Mutating a minibinder against a Bacillota flavodoxin

A methionine on one helix of the target, a flavodoxin from Bacillota, lies beneath a cluster of phenylalanines from a 94-residue helical minibinder. Around it spreads a largely nonpolar surface with charged edges.

Target sequence: MSPCGFPLVFSKSKTGFTKKYAEFIREALGCPAYDYKSSKNINLDSYDVVIYGGSLYASGILGLKKFKTRLKNQKLIVFAVGATPPKEGLDEELIKANFDEEERKNVKFFYMRGGFNFDELNLIDKGLMKMMKRSIEKKDPEERTPDEKGMLNAFNQPVDFTRSKNIEPLLDYLRKVENNEENVG

Starting binder: GFDSFIAKFTGDKPKFLEQFMGPDEYEMLLEFADELENYVDNKPMPPRFKKKLYKLIKKLKKALKNGASAKELIKILEKIQSVLNDAEDYEDDQ

Predicted structure:
Amino acid sequence: MSPCGFPLVFSKSKTGFTKKYAEFIREALGCPAYDYKSSKNINLDSYDVVIYGGSLYASGILGLKKFKTRLKNQKLIVFAVGATPPKEGLDEELIKANFDEEERKNVKFFYMRGGFNFDELNLIDKGLMKMMKRSIEKKDPEERTPDEKGMLNAFNQPVDFTRSKNIEPLLDYLRKVENNEENVG
Amino acid sequence: GFDSFIAKFTGDKPKFLEQFMGPDEYEMLLEFADELENYVDNKPMPPRFKKKLYKLIKKLKKALKNGASAKELIKILEKIQSVLNDAEDYEDDQ
């Protein structure tokens, strides 16, 4: 059992994929993990490093703006959970959307793929997908594009892309941070 | 396939929506706007959030009736979702 004294705080989400990654990290490192509400009673000032996990909504990491107001000089490790497949440039895009240049000096960022579940979408996205589904269903099935087929598939069955191995870059980073602190003596 | 759909739907939603928009789809979104109004009617929340939502829903219906671009429609819809999120955050903080 690896002892991790750094608190992990995560945003609530309907899909639960962020919580699932928080639990993978807790199980791997033994760190205390709190949803945002239960974290309000934790004195974050006593820690040099804090881990925050949040679900993506557009380019924004849910709850991050409010959570940052509780920090002073702590190093912040952030993981963002979204449905988009990882691609080159995605991390840079998300970092630019969520952190200014000064904040980036104390932030380490990881993207982790979560999943997609129509029933857990926000109200607007549900309405848009229902309209798109009706529009596509008027077409001859042979005339549907790959994107339209993908949309129908996503509407009909939830997908879970969470994998415990996706936390390994975050674990590797923390091991390096701990080793450097121990070797500086 | 699925990955391409997700990237477009989450990345450039106005451009992705534009390929669907015709007269039937404007009517479908008008039906959705009516559903949003009914949702707000029945959802308990502070009156200030309801007032914002009704104003935005009225703007959405007007834009739909005038054949507004996908970009304009998404902008209004995202403002509606933002107010819904703010109302939920207010309840969580109480």

That methionine is the target's M132. Binder helices 1 and 2 meet around it, while helices 3 and 5 cover the target's L123, I124 and L128. Each round tests one binder mutation against the baseline, the best design so far. All structures and gains or losses in binding are computed, and no measurement has confirmed them.

1. What does F5Y do in binder helix 1, where the phenylalanine rests against the target's M129, G150, M151 and A154? Result: The mutation is predicted to be damaging and is dropped. Of these partners, tyrosine keeps only M151, and binder K13 and L17 lose touch with target L128. The added hydroxyl probably fits poorly in this nonpolar pocket.

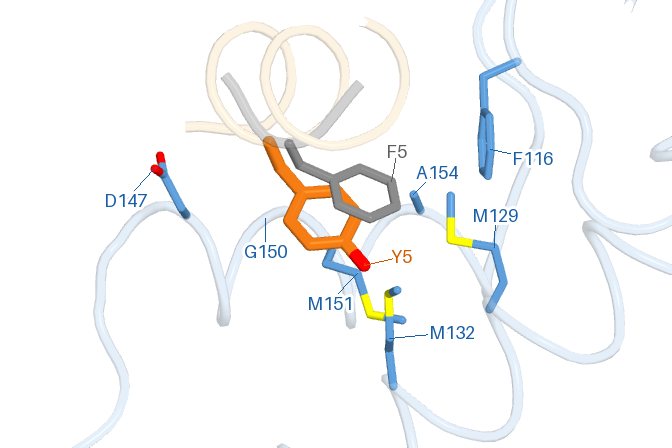
F5Y near target M129, G150, M151 and A154, with the old side chain gray, the new one orange and target residues blue. Here and below, any dashes link polar atoms that lie close in one sampled model; the text counts only contacts that most of the models share.

2. How does L36F fare in helix 3, where leucine lies against target L123 and I124? Result: The predicted effect is neutral, so leucine stays. The ring reaches L123 but not I124, and binder Q81 loses its hydrogen bond to the L123 backbone. Extra bulk seems to offer nothing here.

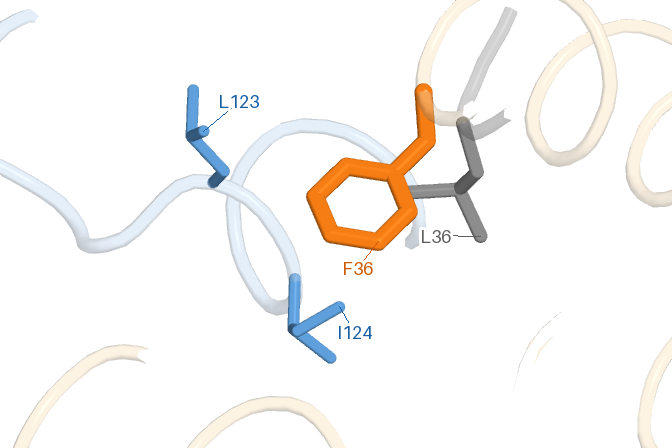
L36F beside target L123 and I124.

3. What follows from K13L in helix 2, whose lysine forms a salt bridge with target D125 and leans on L128? Result: It is predicted to be tolerated, and the baseline is unchanged. Leucine cannot pair with D125 and only grazes target L128 and M132. Its nonpolar bulk near that greasy surface may offset the lost charge, though such faint contacts leave this uncertain.

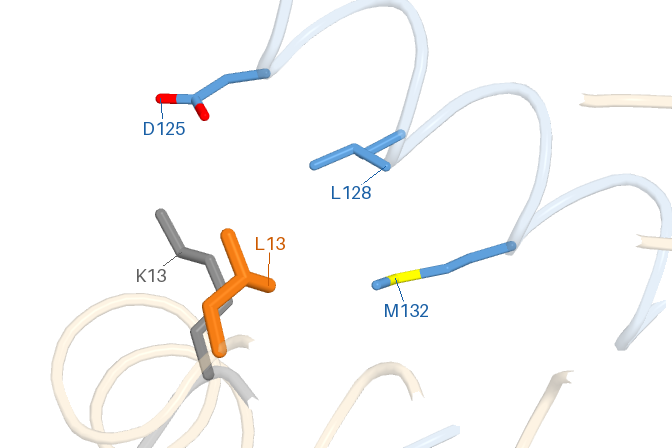
K13L with target D125, L128 and M132.

4. Does K79Q matter, at a helix 5 position with no lasting contact with the target? Result: This mutation is predicted to be neutral and is not kept. Glutamine makes no lasting contact either, so exchanging one polar side chain for another probably leaves the interface undisturbed.

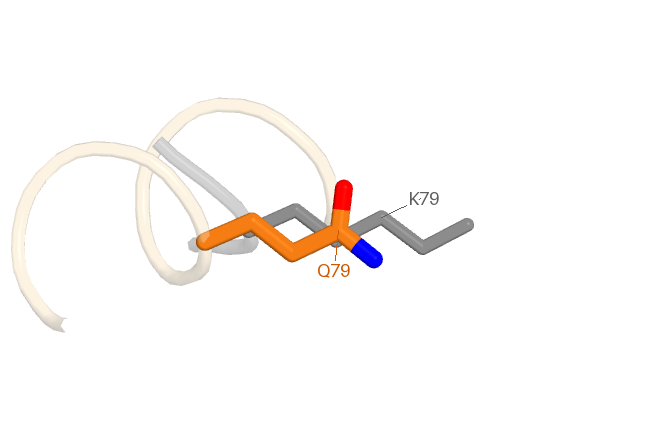
K79Q, with no target residue close enough to be drawn.

5. What happens with L84A, which shortens a helix 5 leucine touching target L123? Result: The shorter side chain is predicted to be tolerated, but is not adopted. Alanine falls short of the target. The lost contact is probably peripheral, since binder L36 and Y39 also cover L123.

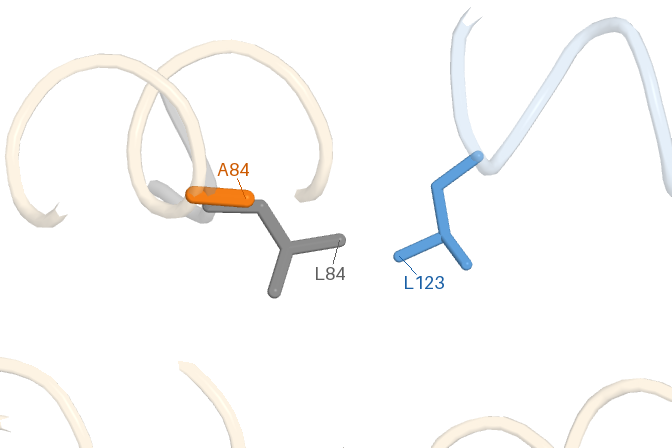
L84A beside target L123.

6. What is the effect of I74Y in helix 5, where isoleucine meets target L128? Result: The prediction is again neutral, and isoleucine remains. Tyrosine meets the same leucine, while binder K13 slips off it. The larger side chain apparently fits without finding a new partner.

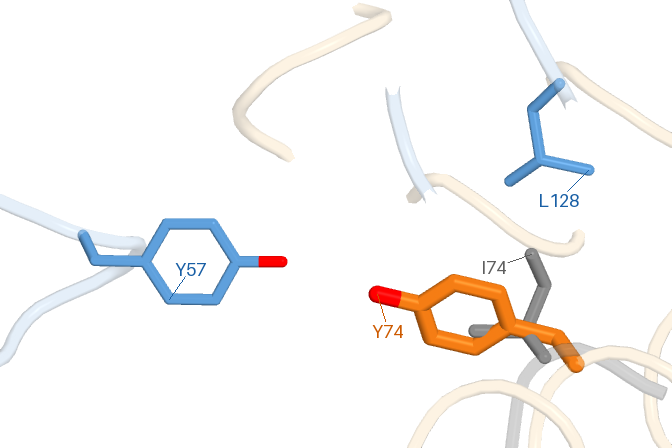
I74Y near target Y57 and L128.

7. How does A7E fare in helix 1, where alanine has no stable contact with the target? Result: A7E is computed to be favorable and enters the baseline. Glutamate lies against P85 in a target loop. Target K87 is nearby, but no salt bridge is seen, so the gain may come from the longer side chain's carbons covering the proline.

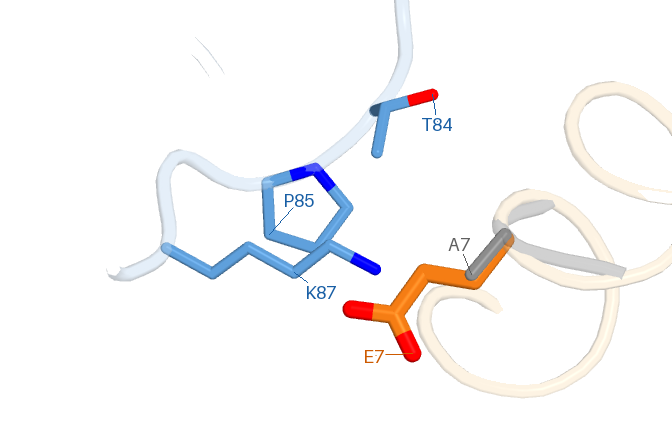
A7E with target T84, P85 and K87.

8. What does F5W do in the pocket where phenylalanine contacts target M129, G150, M151 and A154? Result: Tryptophan is predicted to be tolerated, and F5 is retained. The larger ring keeps those partners and adds target F116 and D147, yet the wider contact brings no computed advantage. Unlike tyrosine, it has no projecting hydroxyl, which may be why it stays seated.

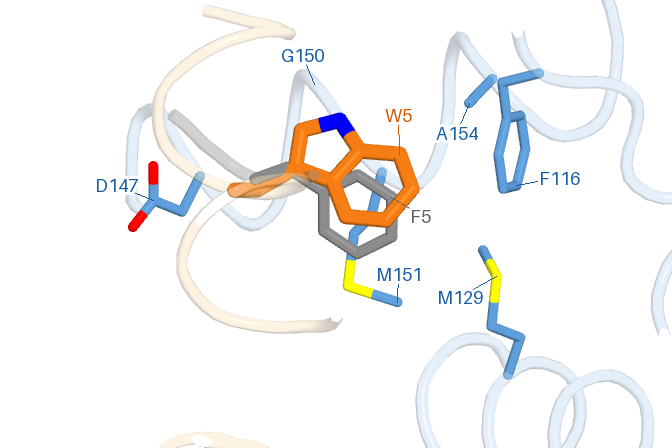
F5W among target F116, M129, D147, G150, M151 and A154.

9. What comes of Q81I in helix 5, where glutamine touches target N122 and I124 and hydrogen-bonds to the backbone of L123 and I124? Result: With a neutral prediction, the baseline stands. Isoleucine gives up the hydrogen bonds but contacts target Y57, N122 and I124. Nonpolar packing plausibly makes up for the lost polar interactions.

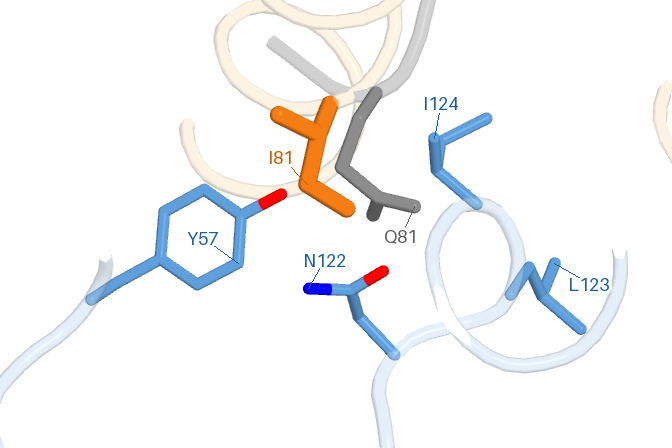
Q81I with target Y57, N122, L123 and I124.

10. What about D3I, replacing a helix 1 aspartate that touches target P85 and forms a salt bridge with R113? Result: The mutation is computed to be unfavorable and is set aside. Isoleucine contacts target F161 instead. Binder F2 moves from F161 toward G150 and M151, while binder F5 leaves A154 and I6 leaves A83. The salt bridge likely helps hold the start of the helix in position.

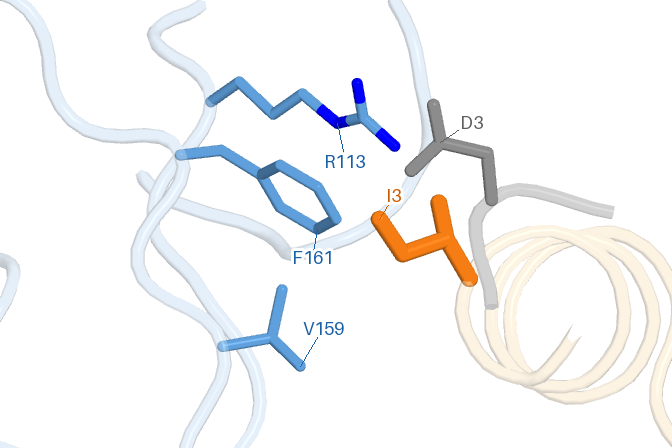
D3I near target R113, V159 and F161, with the old binder laid onto the new pose.

11. What does K13S do to a lysine whose one steady contact in the present baseline is the salt bridge with target D125? Result: Serine is predicted to be deleterious, so lysine stays. It makes no lasting contact with the target. Since leucine is tolerated in round 3, the charge alone is unlikely to explain this; serine may suffer from offering neither charge nor nonpolar bulk.

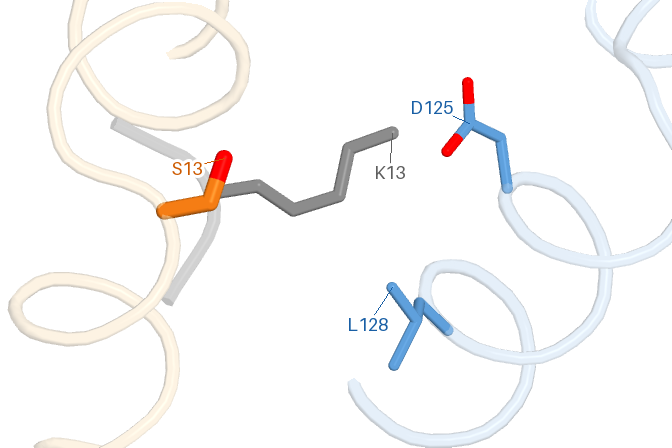
K13S near target D125 and L128.

12. How does F9I fare in helix 1, where the ring spans target D125, M129 and M132? Result: This exchange is predicted to be damaging and is discarded. Isoleucine only brushes M132, and binder F5 loses target A154. Being nonpolar is apparently not enough, as the shorter, branched side chain cannot cover the methionines as the ring does.

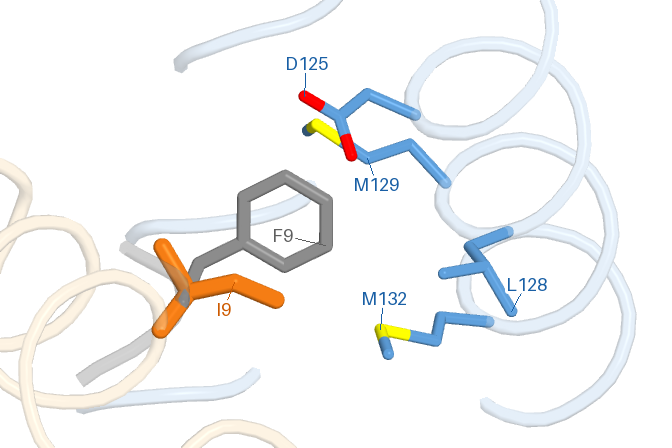
F9I with target D125, L128, M129 and M132.

13. What follows from L77F in helix 5, where leucine bridges target I124 and L128? Result: It is predicted to be tolerated, and leucine is kept. Phenylalanine bridges the same pair, but binder L17 shifts from target L128 to M132 and binder I74 leaves L128. The ring seems only to redistribute packing on an already covered patch.

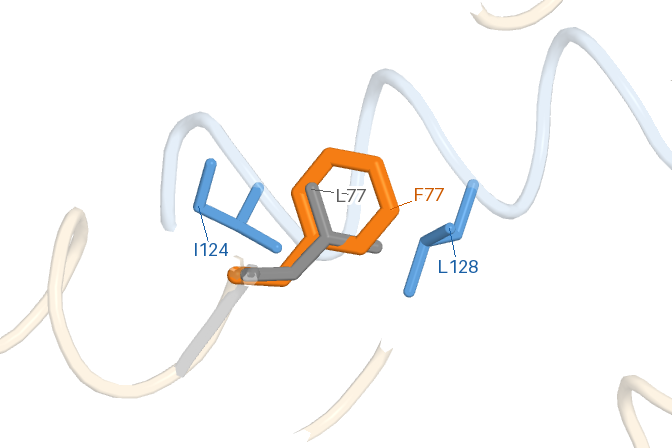
L77F against target I124 and L128.

14. What happens with G11F in helix 1, where glycine has no side chain and no steady contact with the target? Result: The mutation is predicted to be advantageous and joins A7E in the baseline. The ring settles against target L56, A58, T84 and L90, and neighboring binder T10 now packs against A58 and T84. Burying this additional, mostly nonpolar patch is the likely source of the gain.

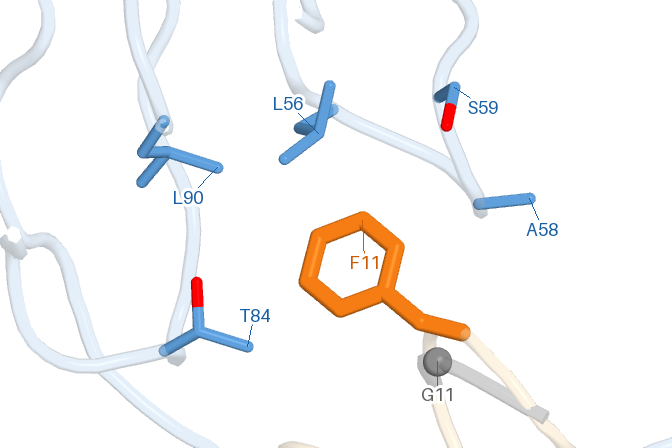
G11F among target L56, A58, S59, T84 and L90.

15. What is the effect of F5S, which removes the ring lying on target M129, G150, M151 and A154? Result: Serine is computed to be unfavorable and is not carried forward. It hydrogen-bonds to the backbone of target D147 and M151 and touches G150 and M151, but loses M129 and A154. Farther along the helix, binder F11 loses target L90. Taken with tyrosine and tryptophan, this suggests that filling the pocket with nonpolar surface matters more than adding hydrogen bonds.

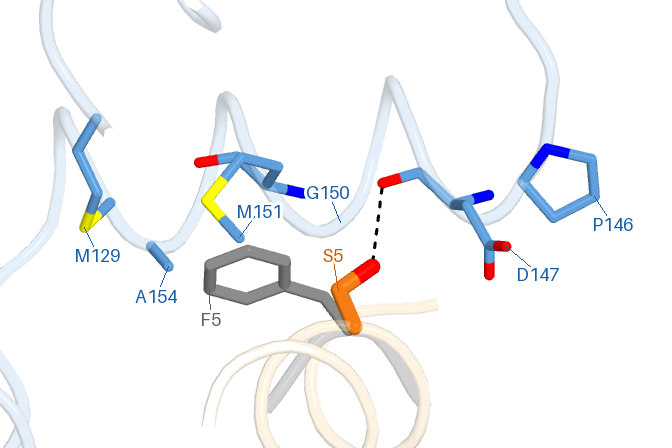
F5S with target M129, D147, G150, M151 and A154.

16. How does F11H fare, changing the ring that contacts target L56, A58, T84 and L90? Result: Histidine is predicted to be deleterious, and F11 remains. It makes only glancing contact with T84. A smaller, more polar ring probably suits this leucine-lined patch poorly, supporting the idea that phenylalanine helps through nonpolar burial.

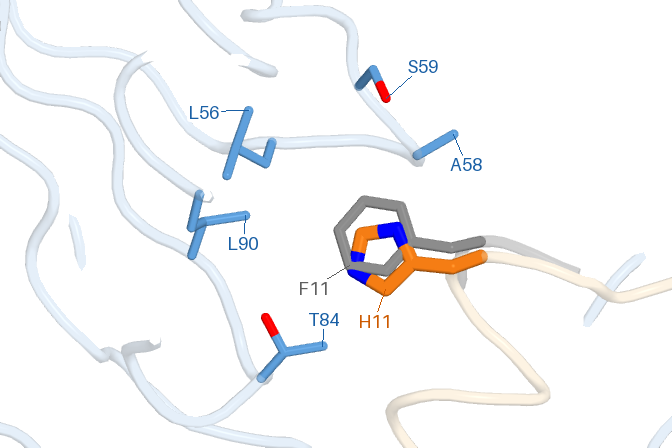
F11H near target L56, A58, S59, T84 and L90.

The best design overall is A7E+G11F, which is predicted to bind far better than the starting binder, with a confidently modelled interface.

Final binder: GFDSFIEKFTFDKPKFLEQFMGPDEYEMLLEFADELENYVDNKPMPPRFKKKLYKLIKKLKKALKNGASAKELIKILEKIQSVLNDAEDYEDDQ

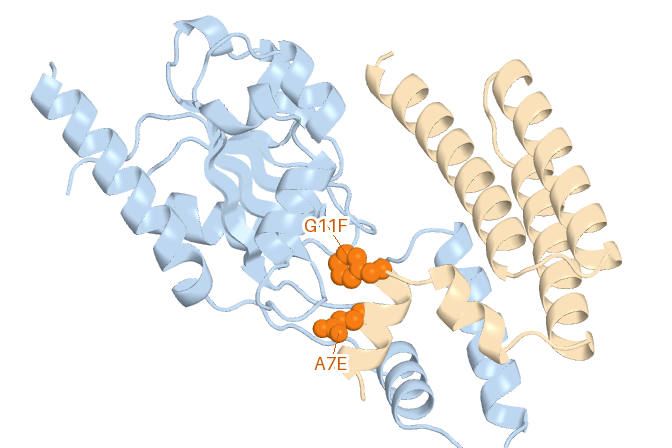
The final complex, with the target pale blue, the binder pale orange and the side chains that differ from the start as orange spheres.

What does this target want from a binder? The predictions favor large nonpolar rings along helix 1: phenylalanine or tryptophan at binder position 5 for the M129 and M151 pocket, phenylalanine at 9 over M129 and M132, and phenylalanine at 11 against L56, A58 and L90. They also favor glutamate at 7 beside target P85, aspartate at 3 paired with target R113, and lysine or leucine at 13. Both gains come from giving a small helix 1 residue a side chain that reaches the target.

Binder positions 36, 74, 77 and 81 cover the target's L123, I124 and L128 and accept the substitutions tried without predicted benefit. Binder F2, F16, F20 and the helix 3 salt bridges to target R134 and K138 also line the modelled interface, but remain untested. The predictions argue against tyrosine or serine at 5, isoleucine at 3 or 9, histidine at 11 and serine at 13.